# A helical minibinder against the bacterial ribosomal protein uL22

The target is bacterial uL22, a protein of the large ribosomal subunit. The site is mostly helical, and its chemistry is mixed. Target L33, V55 and L59 offer greasy surface, but target K37, K49 and R52 surround it with positive charge, and target Q30, N57 and Q60 add polar groups that lose water when covered. At one edge, the stretch from A64 to D67 also presents backbone that can hydrogen-bond. A binder has to cover the greasy parts without leaving the charges and polar groups unanswered.

Target sequence: MEAKAKFTYIRQSPRKLRLVVDLVRGKGVQEALDCLKFQRKVGAVDVSKLIRSAVANALQKGGARADRLFVKTIMVDQAAIMKRFMPRAKGSASSIQKKLSHMTVVLDERI

The starting design is a 77-residue minibinder that meets this site with its third and fourth helices.

Starting design: PPIELYTAKELKGMSKKFLLDRMGRLVVAKKNGELDKKDVQDQFKMTFNAIEAKDADEDNEEDNFLIVKYLLQFLNQ

This is the structural model for those sequences.
């Protein structure tokens, strides 16, 4: 009944990905994928790939119908960051943090 | 024209164009009952996995649209 997918260590920040996942949460999978097709945001491709991977995993469930699948849960978690302050010119310091993300999607059937 | 069964290793060596055409062919094969139900599901999943393993440099919007279209068509049968 439920189909899941998880991508880890995505090279997009959690904040950017959350803007995209908020657009698709609760939508049917066809609506979600159509919406993502027209988005110009960098993370839209990553979210689209995540959803279609979960749809493909639904093949193993048997009886799943694509027109009944919807995005039940979609979450973005911050992955561990190993970057630290990088010293720069005297009198200043900068933080070089490249936040990576984990994304998890759960699809379920309506009705 | 009979549809040929491939191993996952063989599919991973094929071009993205071939794999996309094959996804569409497998949608038709399922609709027409040309293969055993398990075989067509296994072949479709292996073909999808081979496409997703391709280099990100090969990504384009038209191919991503076709992948989604064939996935949804395959599941709706």
């Amino acid at each position: 009944m439920e189909a899941k997918a998880k991508f880890t260590y995505i090279r997009q920040s959690p904040r950017k990905l959350r803007l995209v996942v908020d657009l698709v949460r609760g939508k049917g999978v066809q609506e979600a994928l159509d919406c993502l097709k027209f988005q110009r945001k960098v993370g839209a491709v990553d979210v689209s790939k995540l959803i279609r991977s979960a749809v493909a995993n639904a093949l193993q469930k048997g009886g799943a119908r694509a027109d009944r699948l919807f995005v039940k849960t979609i979450m973005v978690d911050q992955a561990a960051i190993m970057k630290r302050f990088m010293p720069r010119a005297k009198g200043s310091a900068s933080s070089i943090q490249k936040k990576l993300s984990h994304m998890t999607v759960v699809l379920d059937e309506r009705i | 024209p009979p549809i040929e069964l491939y191993t996952a290793k063989e599919l991973k060596g094929m071009s993205k164009k071939f794999l996309l055409d094959r996804m569409g062919r497998l949608v038709v094969a399922k609709k027409n009952g040309e293969l055993d139900k398990k075989d067509v599901q296994d072949q479709f999943k292996m073909t999808f996995n081979a496409i997703e393993a391709k280099d990100a440099d090969e990504d384009n919007e038209e191919d991503n649209f076709l992948i989604v279209k064939y996935l949804l068509q395959f599941l709706n049968q």

On helix 3, binder F44 lies against target L59, F48 covers R52, S53 and A56, and E52 forms a salt bridge with R52. On helix 4, binder L71, L72 and L75 supply most of the greasy contact, while N76 hydrogen-bonds to the backbone of target A66 and D67. Structures and binding outcomes alike are computed here, not measured, so each effect on binding should be read as a prediction.

## 1. L75→A

The first mutation trims a leucine near the end of helix 4 to alanine, and it brings a predicted gain. Binder L75 touches target V55, L59 and A66. A75 gives up V55 but keeps the other two and adds a backbone-to-backbone hydrogen bond with A66. The backbone of binder N76 also bonds to target R65, although F44 loses its contact with L59. A smaller side chain probably lets the helix end sit closer to the target's backbone. A75 joins the baseline.

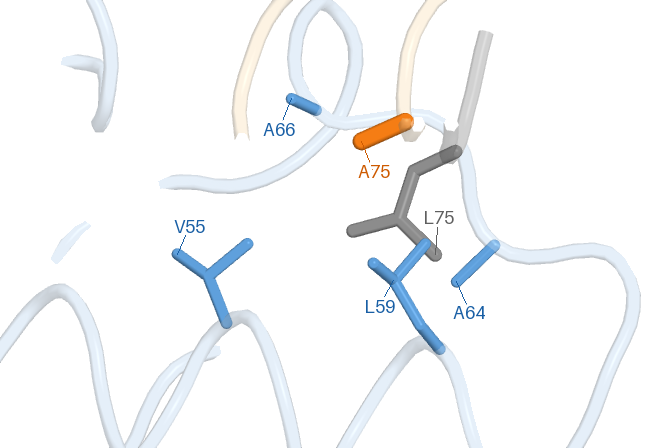
L75→A beside target V55, L59, A64 and A66, with the old side chain gray, the new one orange and the target's residues blue. Dashes in these pictures mark polar contacts in a single prediction; the text counts only contacts that most of the models share.

## 2. D59→P

This mutation replaces an acid in the loop between helices 3 and 4 with proline. It is predicted to be severely damaging. In the baseline, binder D59 forms a salt bridge with target K49; with P59, the model no longer settles on a reliable placement. Proline is uncharged and cannot answer the lysine, which may contribute, but one lost contact hardly accounts for so large a drop. D59 stays.

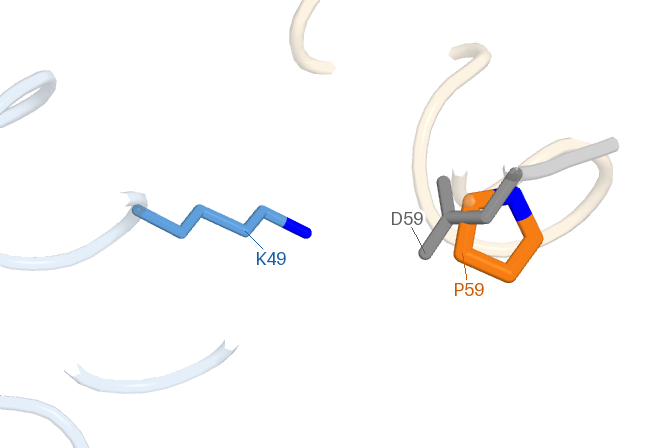
D59→P in the loop facing target K49.

## 3. E52→Q

Here a helix 3 glutamate becomes glutamine, nearly the same size but neutral. The predicted loss is large. Binder E52 pairs with target R52 in a salt bridge, and the Q52 design has no dependable pose from which to read new contacts. Since size hardly changes, the missing negative charge is the likeliest reason. The baseline keeps E52.

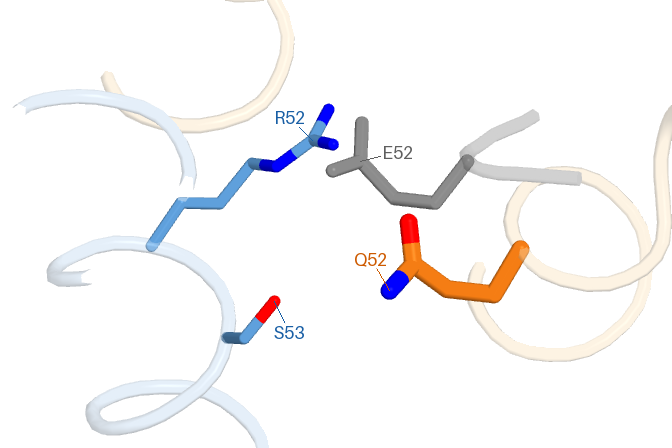
E52→Q near target R52 and S53.

## 4. I51→A

The next mutation shortens an isoleucine on helix 3, and the design is predicted to bind better. Neither I51 nor A51 makes a steady contact with the target. The only listed change is a loss: binder N64 no longer hydrogen-bonds to target R52. The contacts therefore do not explain the gain. A51 is carried forward.

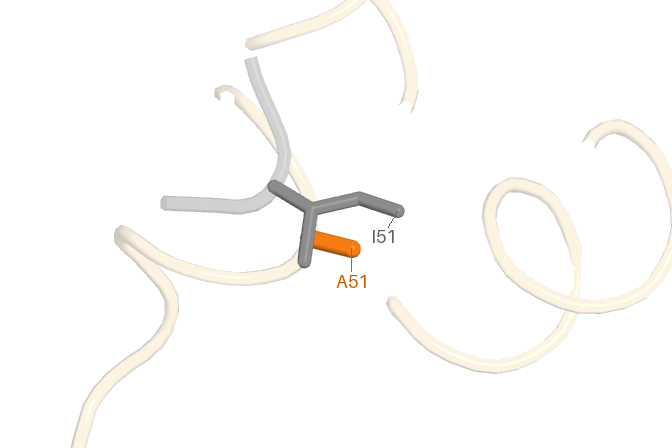
I51→A on helix 3, with no target residue close enough to be drawn.

## 5. F48→Y + L72→Y + A75→L

This design adds a hydroxyl to the ring at position 48, puts a tyrosine at position 72 and restores the original leucine at 75. Together the three are predicted to impair binding badly. In the baseline, binder F48 covers target R52, S53 and A56, L72 rests on Q30 and L33, and A75 holds its backbone bond to A66. None of these contacts can be read reliably in the new model. The tyrosines may place polar groups where greasy ones fit, but the combination cannot show which mutation does the harm. All three are dropped.

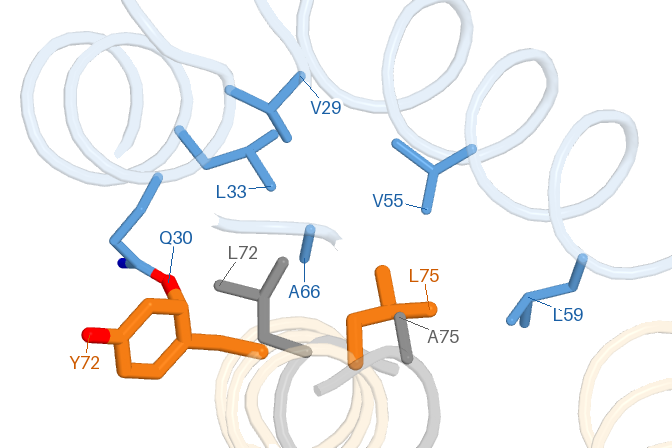
A75→L and L72→Y near target V29, Q30, L33, V55, L59 and A66.

## 6. E52→F

Position 52 now receives a large aromatic ring in place of its acid. Binding is predicted to be far weaker. The salt bridge to target R52 has no replacement, and the binder's placement becomes unreliable. Phenylalanine offers greasy surface but no negative charge for the basic residues nearby, a plausible reason for the loss. E52 remains in the baseline.

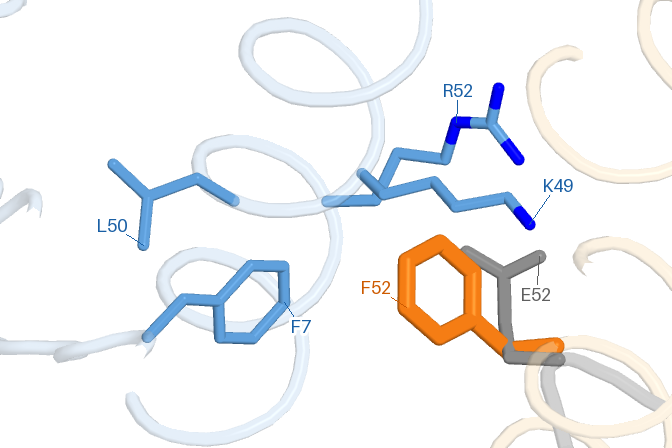
E52→F laid onto the earlier design's pose, near target F7, K49, L50 and R52.

## 7. Q41→I

At the start of helix 3, a polar glutamine becomes a greasy isoleucine, a change predicted to be advantageous. Binder Q41 only grazes target L59, whereas I41 lies firmly against both L59 and Q60. Binder F44 regains its contact with L59, while A75 gives its own up. Greasy I41 probably suits the leucine better than an amide does. I41 enters the baseline.

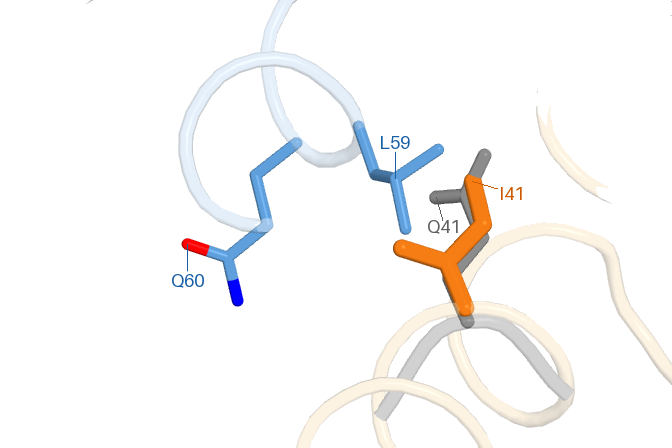
Q41→I beside target L59 and Q60.

## 8. D42→N + F48→L + D55→Q

These three helix 3 mutations remove two acids and shrink one aromatic ring. As a set they are predicted to be tolerated, with binding about level with the baseline. Binder N42 forms a hydrogen bond to target Q60, and Q55 comes lightly near K49. L48, however, makes only slight contact with R52 and A56, where F48 also covered S53. Elsewhere, N64 and I67 pick up target R52, but F44 loses L59. The new polar contacts may offset the smaller side chain at 48, though the set does not separate them. The baseline is unchanged.

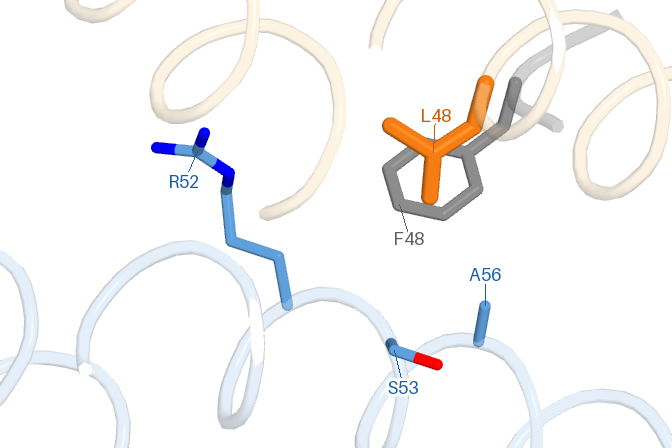
F48→L near target R52, S53 and A56.

## 9. I41→G + E58→L + F74→Y

This design strips the side chain from position 41, places a leucine in the loop at 58 and gives the ring at 74 a hydroxyl. The combined result is a large predicted loss. G41 has no steady contact, so the cover that I41 gave target L59 and Q60 disappears, and F44 also leaves L59. Binder L58 touches nothing steadily, as E58 did before it, and Y74 still lies against L59. Lost greasy surface at 41 is a reasonable suspect, but the other two mutations cannot be cleared. None is kept.

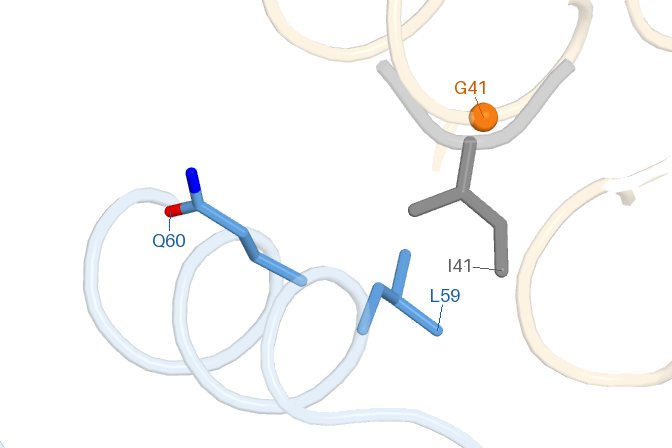
I41→G beside target L59 and Q60.

## 10. E52→R

This mutation reverses the charge at position 52, and it is predicted to impair binding. The binder's new arginine hydrogen-bonds to target S53, but the salt bridge to target R52 is gone. Nearby, binder K45 gains contact with N57, and N64 both touches and hydrogen-bonds to target R52. These additions do not rescue the design, perhaps because a positive side chain now faces a positively charged patch. E52 stays in place.

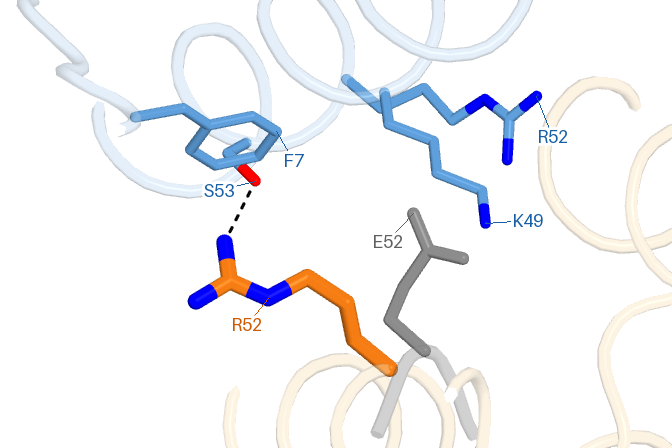
E52→R near target F7, K49, R52 and S53.

## 11. K45→R

A helix 3 lysine becomes arginine, keeping its positive charge, and predicted binding stays about the same. Binder K45 hydrogen-bonds to target N57 and Q60. R45 retains both bonds, adds one to the backbone of A56 and reaches L59, while I41 loses contact with Q60. The two residues share charge and hydrogen-bonding ability, which may be why the swap changes so little. K45 is kept.

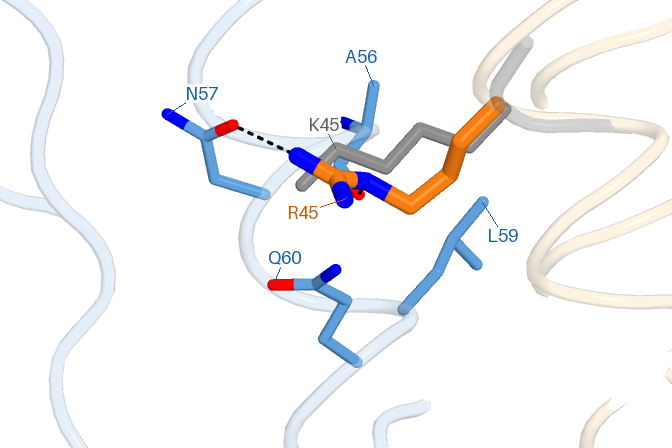
K45→R near target A56, N57, L59 and Q60.

## 12. A75→L

Leucine returns to position 75, this time alone, and the predicted outcome is a loss. L75 gains greasy contact with target L59, A64 and R65 and still touches A66. The cost is the backbone bond between A75 and A66, along with binder N76's bonds to R65 and D67. The bulkier side chain probably holds the helix end away from those polar partners. A75 remains.

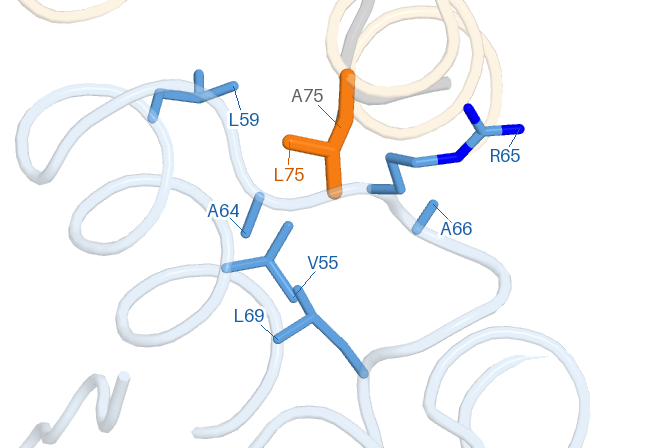
A75→L near target V55, L59, A64, R65, A66 and L69.

## 13. A53→I + D59→P + V68→I

This set enlarges A53 on helix 3, places proline in the loop at 59 and lengthens V68 on helix 4 by one carbon. Together the mutations are predicted to improve binding. Binder I68 keeps V68's contacts with target L33 and R52 and adds K37. I53 has no steady contact, and neither does P59. D59 had also lost its earlier bridge to K49 in this baseline, which may be why proline is acceptable here. E52 now reaches K49 as well as R52, and N64 bonds to R52. The gain belongs to the set, and all three are carried forward.

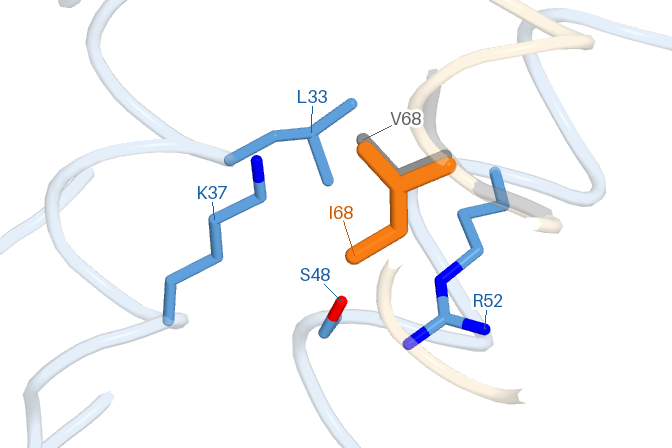
V68→I near target L33, K37, S48 and R52.

## 14. E52→D

This mutation keeps the acid at position 52 but shortens it by one carbon. It is predicted to weaken binding. D52 holds its salt bridge with target R52 but loses the one to K49, which its backbone now meets through a hydrogen bond. New contacts from binder E61 to target R40 and from F65 to F38 do not make up the difference. The shorter side chain probably cannot serve both basic residues. Glutamate stays.

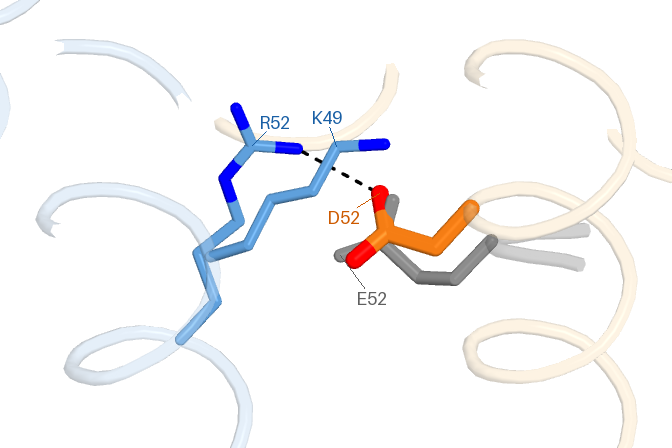
E52→D near target K49 and R52.

## 15. N60→D

A loop asparagine becomes aspartate, with no clear change in predicted binding. Neither N60 nor D60 has a steady target contact, so the added negative charge has no evident partner. That fits the flat result. N60 is kept.

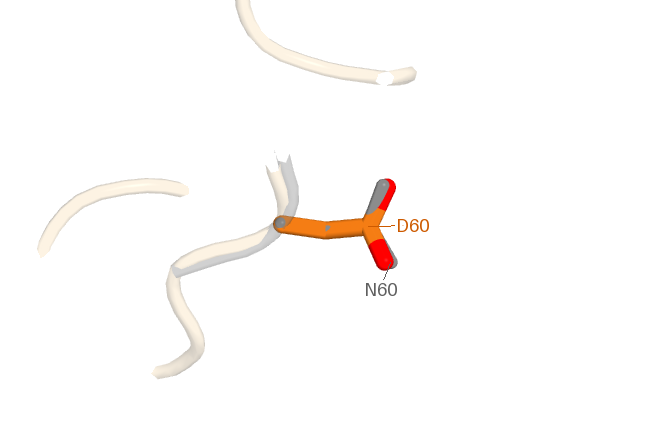
N60→D in the loop, with no target residue close enough to be drawn.

## 16. N76→Y

Near the end of helix 4, a small polar asparagine becomes a large aromatic tyrosine. The predicted loss is large. Binder N76 hydrogen-bonds through its side chain to the backbone of target A66 and D67, and through its own backbone to R65. Y76 keeps only its contact with D67. The bulky ring probably cannot replace the compact amide at this edge. N76 stays.

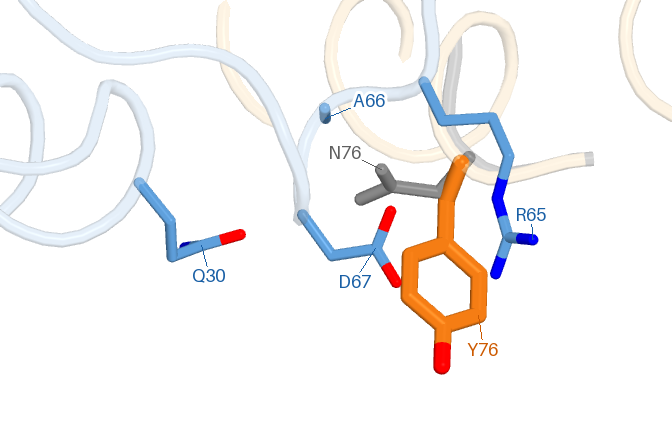
N76→Y near target Q30, R65, A66 and D67.

## 17. A75→P

The last mutation puts proline at position 75, and it is predicted to be highly damaging. A75 touches target A66 and shares a backbone-to-backbone hydrogen bond with it. With P75, the binder has no trustworthy placement. Proline lacks the backbone N–H that other residues have, so losing that bond is a likely part of the problem. A75 remains in the baseline.

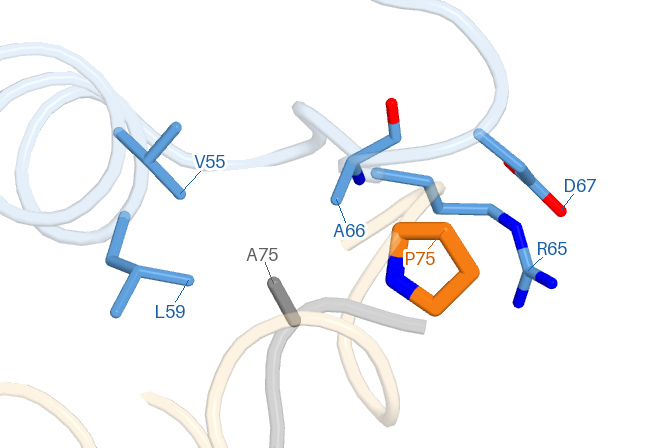
A75→P laid onto the earlier design's pose, near target V55, L59, R65, A66 and D67.

## The final design

The best design is the one reached with A53→I + D59→P + V68→I, which also carries L75→A, I51→A and Q41→I. Its predicted improvement over the starting design is large.

Final design: PPIELYTAKELKGMSKKFLLDRMGRLVVAKKNGELDKKDVIDQFKMTFNAAEIKDADEPNEEDNFLIIKYLLQFANQ

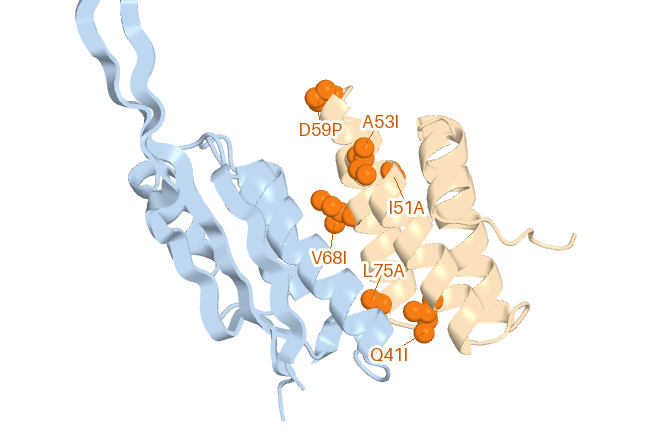
The whole final complex, with the target pale blue, the binder pale orange and the side chains that differ from the start shown as orange spheres.

## What this target wants from a binder

The predictions favor a glutamate at binder position 52, facing target K49 and R52. Neutral, aromatic and positive replacements all fare worse, and so does the shorter aspartate, so both charge and length appear to matter.

At the end of helix 4, they favor a small residue at 75 and asparagine at 76, which together engage the backbone around target A66. Leucine at 75 adds greasy contact yet scores as a loss, and proline there or tyrosine at 76 is much worse. More contact is not automatically better.

Around target L59, a greasy side chain at 41 is favored over glutamine. Glycine there appears only in a failed combination, so its own cost is unknown. Binder F44 and F74 also cover L59, but neither is tested alone. Position 45 accepts lysine or arginine beside N57 and Q60.

Other lessons are less certain. Isoleucine at 68 suits the surface formed by target L33, K37 and R52, but its gain is shared with two other mutations. Proline at 59 depends on the surrounding sequence. Tyrosine at 48 or 72 is a risk that has not been isolated, and the benefit of alanine at 51 remains unexplained.